# Fitting a nanobody to the helical face of an archaeal recombinase domain

How does a binder cover a surface that is both greasy and charged? On this recombinase domain-containing protein from Archaea, the site is a helical face where tyrosines and tryptophans lie among glutamates and a lysine. Rings offer nonpolar surface to bury, while charges are costly to take out of water without a partner.

Target sequence: MPLARWNVTSSVSKLGWLYTFDRYGWDVDEDNNFVENEKEQYWIEYIKVRHHENGISISQIARELNTWGVPTKRGKKWSHKQVSRILKTIH

Starting nanobody (VHH): QVQLVESGGGLVQAGGSLRLSCAASGRSISDFMMGWFRQAQGKEREFVATILSFGDFTYYTNSVKGRFTISRDDATNTVYLQMNSLKPEDTAIYYCAAITPGSPSPWPDTEDADYWGQGTQVTVSS

Backbone model:
């Protein structure tokens, strides 16, 4: 008698599916819906204003964010590359 | 180590204006993210506006954009909230808050502000 074949889908979990949306400015709520992260959206606006309106360099903005103790999505320090990525990201 | 004292609240008719003041002592307001919060009766305290020393960056909750203006005067160590076109839904106790750079939550969060004033009542009648 053959063993019953489980209906085992590939290991793509809801968490795996959500990795494509793990962007600064957004979170996943307890129901797995994408929601704005208010704290991170605040600093996105800061980055845009400082660069586009105040003319501050990308490197200087990274230093300012680190002075305030603002973490990246992964809890690390800001770099030129990470600030540049925020400025290039489509809303 | 810093004390915050709000003033300028009161009763005003809808469409009117008020200017709130937050006088700080002990340390310079330029050392903090300064902000205004408000709490309507029976509701949670909510963010209204912030100002940072870097470029005088200001940020507002959506319901007050275009009507409220936050500003600061380093010489008098005072933060202001100019409130125009007031609506009954703006009725609340307004609190001044200061958040230290490098705090665990560098965002004007009611749980993480380092210093609060005692508040000033704003009442907008219809």
């Amino acid at each position: 008698m053959p063993l019953a074949r489980w209906n085992v889908t590939s290991s793509v979990s809801k968490l795996g599916w959500l990795y494509t949306f793990d962007r600064y400015g957004w979170d996943v709520d307890e129901d797995n819906n994408f929601v704005e992260n208010e704290k991170e959206q605040y600093w996105i606006e800061y980055i845009k204003v400082r660069h586009h309106e105040n003319g501050i360099s990308i490197s200087q903005i990274a230093r300012e964010l680190n002075t305030w103790g603002v973490p990246t999505k992964r809890g690390k320090k800001w770099s030129h590359k990470q600030v540049s990525r925020i400025l290039k990201t489509i809303h | 180590q810093v004390q915050l004292v709000e003033s300028g609240g009161g009763l005003v008719q809808a469409g009117g204006s008020l200017r709130l003041s937050c006088a700080a002592s002990g340390r310079s307001i330029s050392d903090f993210m300064m902000g205004w919060f408000r709490q309507a009766q029976g509701k949670e305290r909510e963010f209204v506006a912030t100002i940072l020393s870097f470029g005088d960056f200001t940020y507002y909750t959506n319901s007050v954009k275009g009507r409220f203006t936050i500003s600061r005067d380093d010489a008098t160590n005072t933060v202001y909230l100019q409130m125009n076109s007031l609506k009954p839904e703006d009725t609340a106790i307004y609190y001044c808050a200061a958040i230290t750079p490098g705090s665990p939550s560098p965002w004007p969060d009611t749980e993480d502000a380092d210093y609060w004033g005692q508040g000033t009542q704003v009442t907008v009648s219809s």

Numbering is sequential along each chain, with no antibody scheme. Every structure and outcome here comes from computer prediction, and none is measured at the bench.

At the start, binder M33 in CDR1 and L52, F54, F57 and Y59 in CDR2 cover target Y42, W43, Y46 and W68. CDR3 reaches target W68 and K39. Edits are always in the binder, and each mutant is compared with the reference, the best design so far.

## 1. P108M

In a word, the prediction for P108M is worse. This CDR3 proline only grazes target Y42, whereas methionine reaches target E38. Nearby, binder P106 trades target V70 for K39. The added reach may not repay the loss of proline's stiffness.

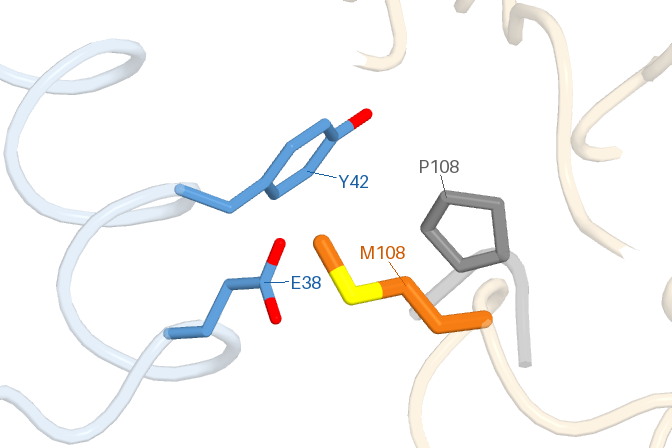
P108M near target E38 and Y42, with the old side chain gray, the new one orange and target residues blue. Only one of the repeated predictions is pictured each time, with dashes for its possible hydrogen bonds; a bond that most other predictions lack is treated as absent in the text.

## 2. G102Y

The G102Y mutant should bind less avidly than the reference. This CDR3 glycine forms a backbone-to-backbone hydrogen bond with target W68. Tyrosine makes no lasting contact, and binder S105 loses its hydrogen bond to target K39. Glycine probably permits a close approach that a bulky residue prevents.

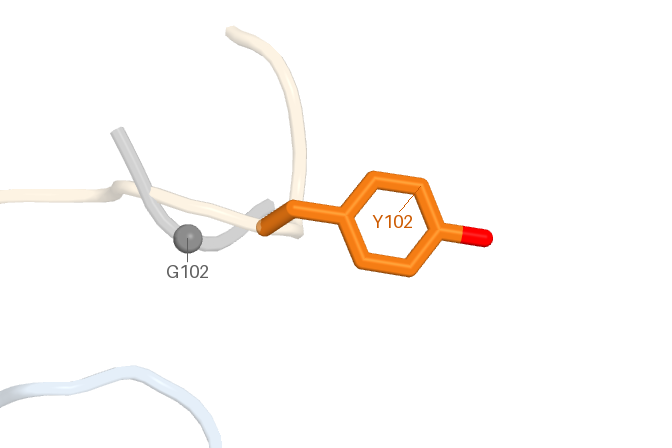
G102Y, with the old binder laid onto the new pose and no target residue close enough to draw.

## 3. F57D

Following F57D, predicted binding is greatly reduced. The CDR2 phenylalanine lies against target Y42, E45, Y46 and V49; with aspartate, no reliable binding arrangement emerges. Removing the ring and placing a negative charge near target E45 could both contribute.

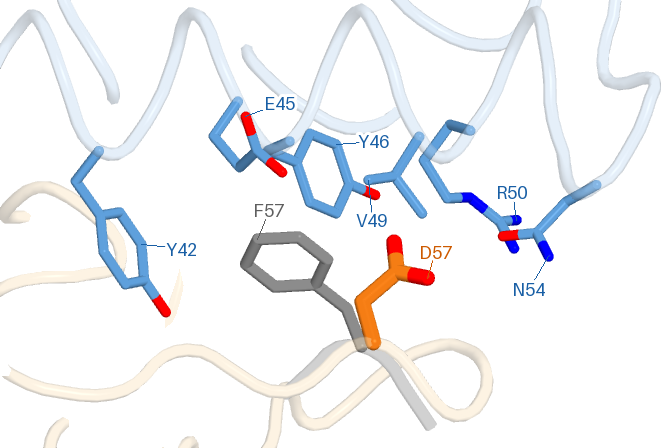
F57D laid onto the earlier design's pose, beside target Y42, E45, Y46 and V49.

## 4. P106V

The predicted affinity with P106V trails that of the reference. This CDR3 proline touches target V70 and hydrogen-bonds through its backbone to target W43. Valine rests against W43 but keeps neither original interaction, suggesting that proline's backbone geometry matters here.

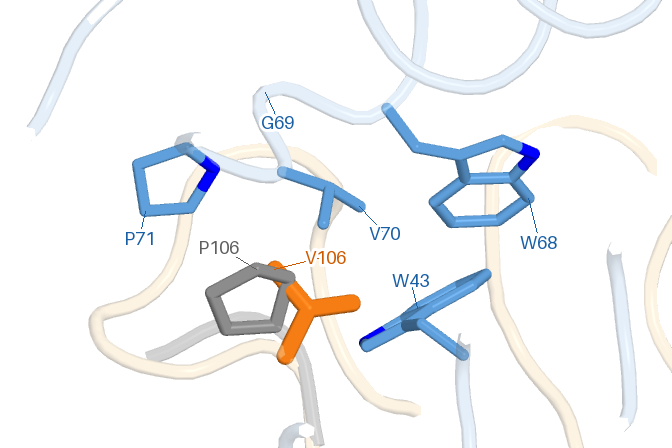
P106V near target W43, W68 and V70.

## 5. Y59E

The computed verdict on Y59E is much worse. The CDR2 tyrosine covers target Y42 and E45, and the mutant cannot be placed with confidence. Glutamate gives up aromatic packing and probably repels target E45.

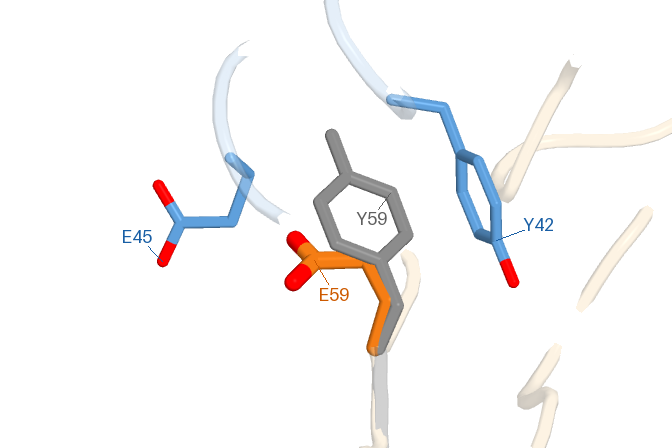
Y59E laid onto the earlier design's pose, beside target Y42 and E45.

## 6. F57Y, Y59F, P101H and D112L

With F57Y, Y59F, P101H and D112L, the binder should hold far less avidly than the reference. The first two edits move a hydroxyl between the CDR2 rings facing target Y42 and E45. In CDR3, histidine replaces a proline against target W68, and leucine removes a charge at the edge of target K39. No trustworthy complex results, and no single edit can be blamed.

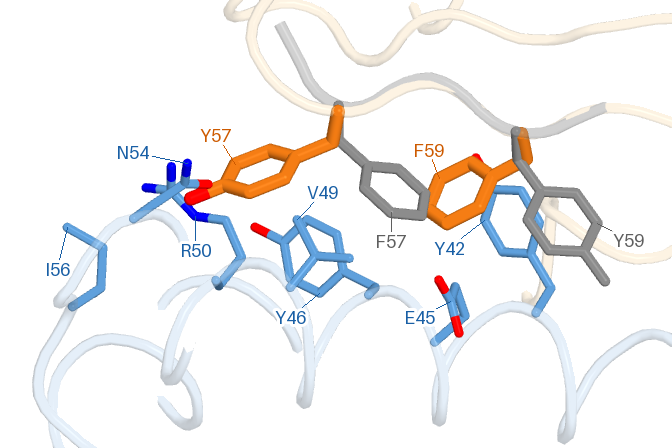
F57Y and Y59F laid onto the earlier design's pose, near target Y42, E45, Y46 and V49.

## 7. S28T, F32L, P104G and W107P

Following S28T, F32L, P104G and W107P, predicted binding is enhanced. In CDR1, position 28 stays out of contact and position 32 still just brushes target W68. In CDR3, G104 grazes target G69, while P107 gives up tryptophan's packing against target E38, K39 and Y42, keeping only a glancing touch on Y42.

Binder P108 and D109 now lean on target E38 and K39 respectively, although binder M33 loses target Y42. CDR3 may settle into a better shape, but the credit belongs to the group. All four edits enter the reference.

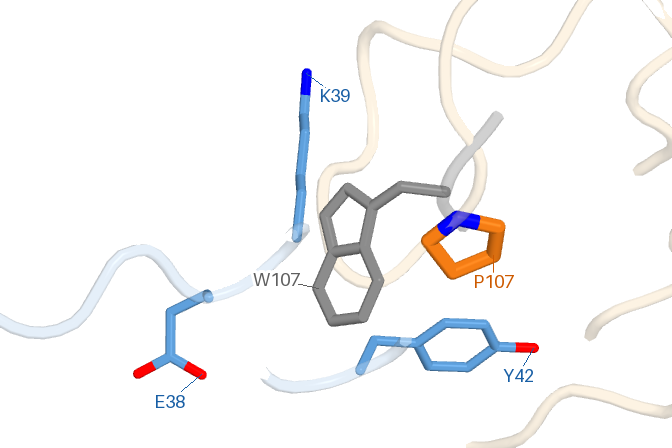
W107P near target E38, K39 and Y42.

## 8. S53T, G55N, G104D and P106I

The affinity expected from S53T, G55N, G104D and P106I falls below the reference's. Binder T53 and D104 lose faint contacts with target W68 and G69. Binder N55 hydrogen-bonds to target Y46 and meets R50, while binder I106 exchanges target W43 for K39 and V70.

Binder P107 gains target Y42 and W43, but binder M33, L52 and F54 lose target W43, W68 and E64 respectively. New contacts apparently fail to compensate for loosening the center, though the edits' shares cannot be separated.

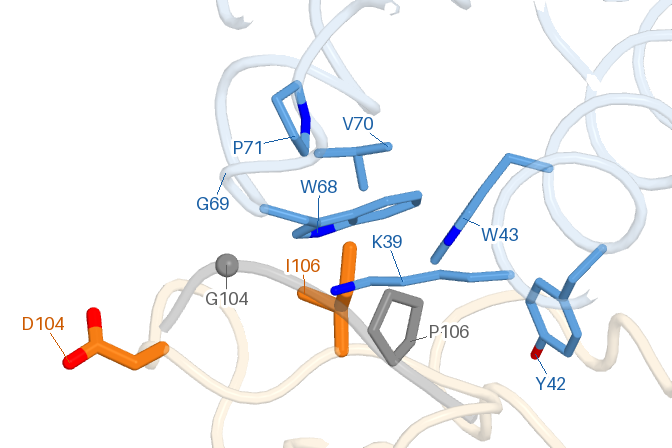
P106I and G104D near target K39, W43, G69 and V70.

## 9. T100E

Summed up in a word, T100E is predicted to be better. Neither residue at this CDR3 position touches the target steadily, yet binder T50 and P107 now rest against target Y42. Any effect is presumably indirect, perhaps through loop shape. The edit joins the reference.

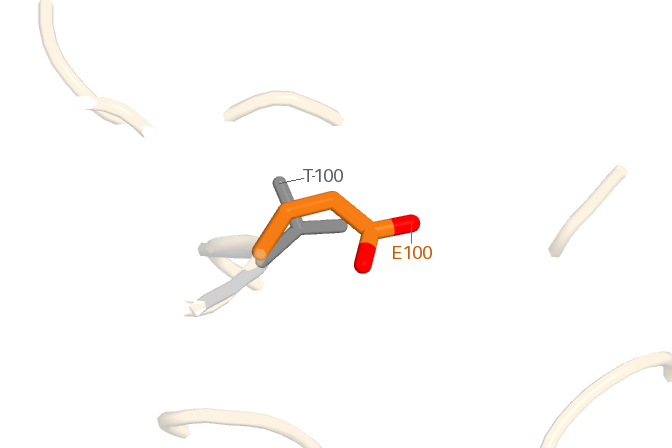
T100E, with no target residue close enough to draw.

## 10. M33Q

The M33Q mutant should bind less avidly than the reference. Glutamine touches target W43 and W68 just as methionine does. Binder P106 gains target K39, while binder T50 loses target Y42. A polar amide probably suits the two tryptophans less well than methionine's flexible, nonpolar chain.

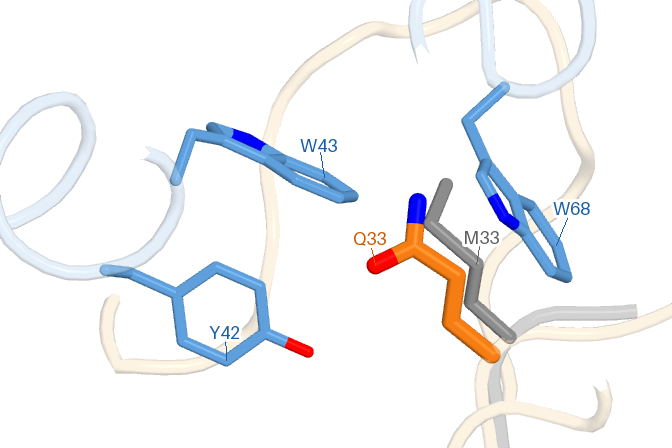
M33Q beside target Y42, W43 and W68.

## 11. G55S

After G55S, modelled binding drops sharply. This CDR2 glycine skims target R50 and N54; serine presses against R50. CDR3 gains backbone hydrogen bonds to target W68 and a contact with Y42, but binder T50, L52 and F54 lose target Y42, W68 and T67 respectively.

Mutant 8, which includes G55N, also separates binder L52 from target W68. A side chain here may distort the CDR2 turn.

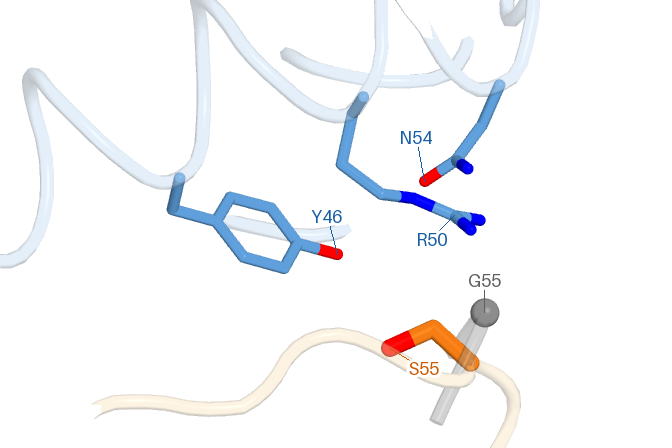
G55S near target Y46, R50 and N54.

## 12. P106I

The predicted affinity with P106I alone lags far behind the reference's. Proline sits against target W43, and isoleucine leaves no dependable binding geometry. Together with P106V, this suggests that branched nonpolar side chains cannot replace proline's hold on the loop. The milder loss in mutant 8 occurs among different surrounding residues.

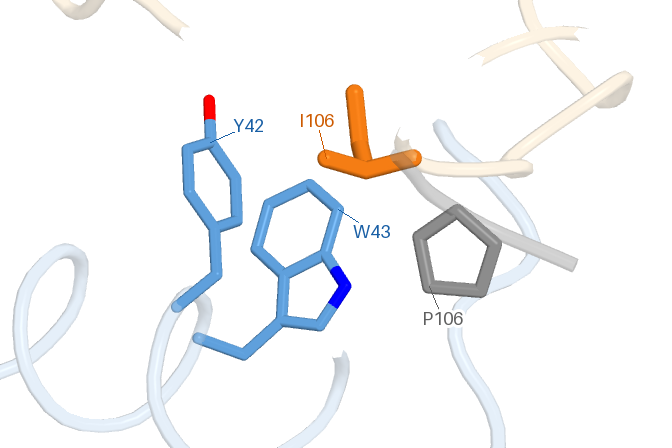
P106I near target Y42 and W43.

## 13. L52Y

For L52Y, the prediction is much worse. This CDR2 leucine nestles among target W43, Y46 and W68, and the tyrosine mutant finds no convincing fit. A long, rigid ring with a polar tip is probably too much for that space.

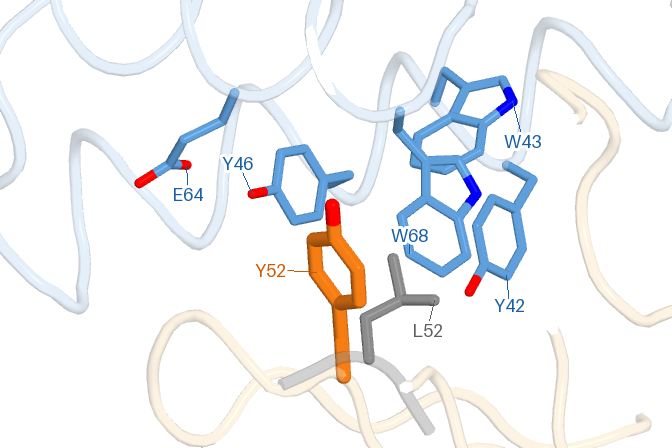
L52Y among target Y42, W43, Y46 and W68.

## 14. M33P

The M33P mutant should bind much less avidly than the reference. Methionine spans target W43 and W68, whereas proline keeps only W68. Proline is shorter and may also strain the CDR1 backbone. With M33Q, this suggests that both reach and nonpolar character count.

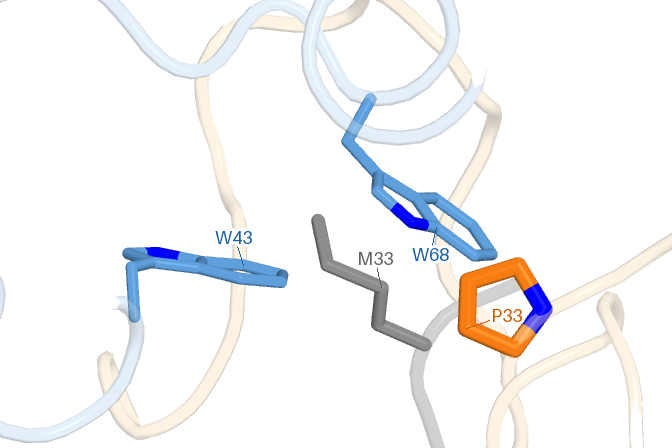
M33P beside target W43 and W68.

## 15. F57N

Following F57N, predicted binding is severely reduced. The ring against target Y42, E45, Y46 and V49 is gone, and the complex again cannot be modelled confidently. Asparagine is uncharged, so repulsion cannot explain both this result and F57D. Loss of the large nonpolar surface fits both.

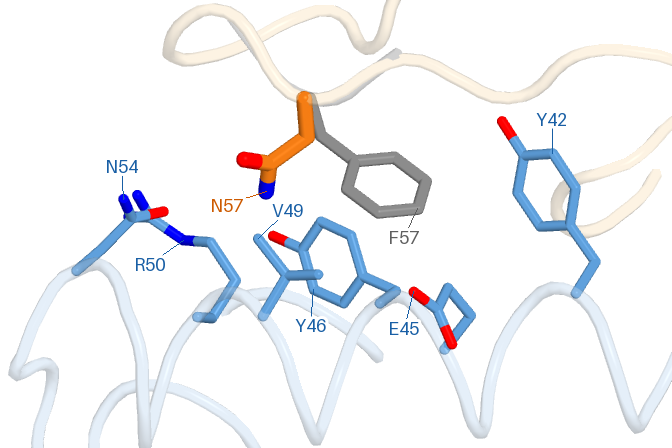
F57N laid onto the earlier design's pose, beside target Y42, E45, Y46 and V49.

## 16. A113V

The predicted affinity with A113V exceeds that of the reference. Neither side chain at this CDR3 position makes steady target contact. Binder S105 gains a backbone hydrogen bond to target K39, plus packing and a hydrogen bond with target W43. Meanwhile, binder T50 loses its packing and hydrogen bond with target Y42, and binder Y59 loses target E45. Valine may reposition CDR3, but the contacts do not establish how. The edit is kept.

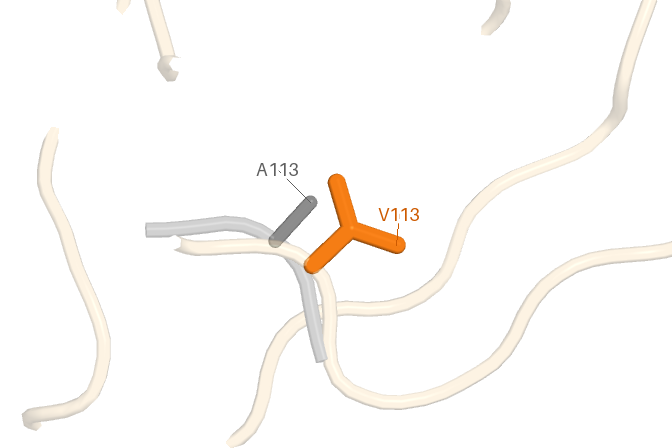
A113V, with no target residue close enough to draw.

## The resulting design

Mutant 16 is the best overall, carrying S28T, F32L, T100E, P104G, W107P and A113V. Its interface is modelled with confidence, and it is predicted to bind far better than the start.

Final sequence: QVQLVESGGGLVQAGGSLRLSCAASGRTISDLMMGWFRQAQGKEREFVATILSFGDFTYYTNSVKGRFTISRDDATNTVYLQMNSLKPEDTAIYYCAAIEPGSGSPPPDTEDVDYWGQGTQVTVSS

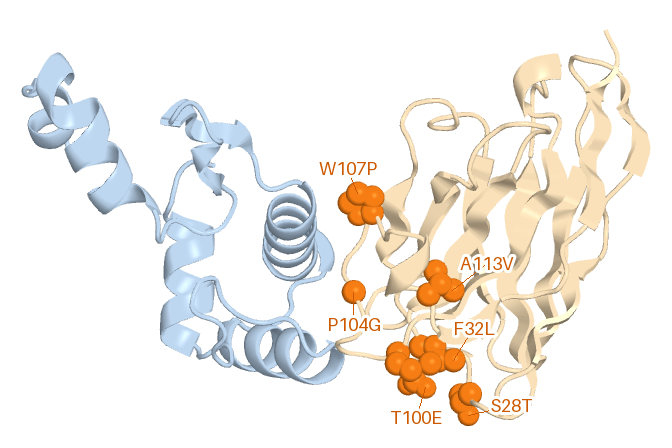
The whole final complex, with the target pale blue, the binder pale orange and side chains that differ from the start as orange spheres.

## What this target wants

The predictions favor well-fitted nonpolar cover for target Y42, W43, Y46 and W68. On the binder, that means a flexible methionine at 33, a compact leucine at 52 and aromatic rings at 57 and 59. Binder F54 and P101 also cover target W68, though neither is tested alone.

They also favor glycine at binder positions 55 and 102, the latter hydrogen-bonding to the backbone of target W68, and proline at 106. At the polar edge, binder S105 hydrogen-bonds to target K39 and W43, and binder D109 and D112 form salt bridges with target K39.

The predictions argue against acids at binder positions 57 and 59, amides at 33 and 57, proline at 33 and extra bulk at 52. The gains come with edits in and around CDR3, some without any direct target contact, that leave the central nonpolar side chains in place.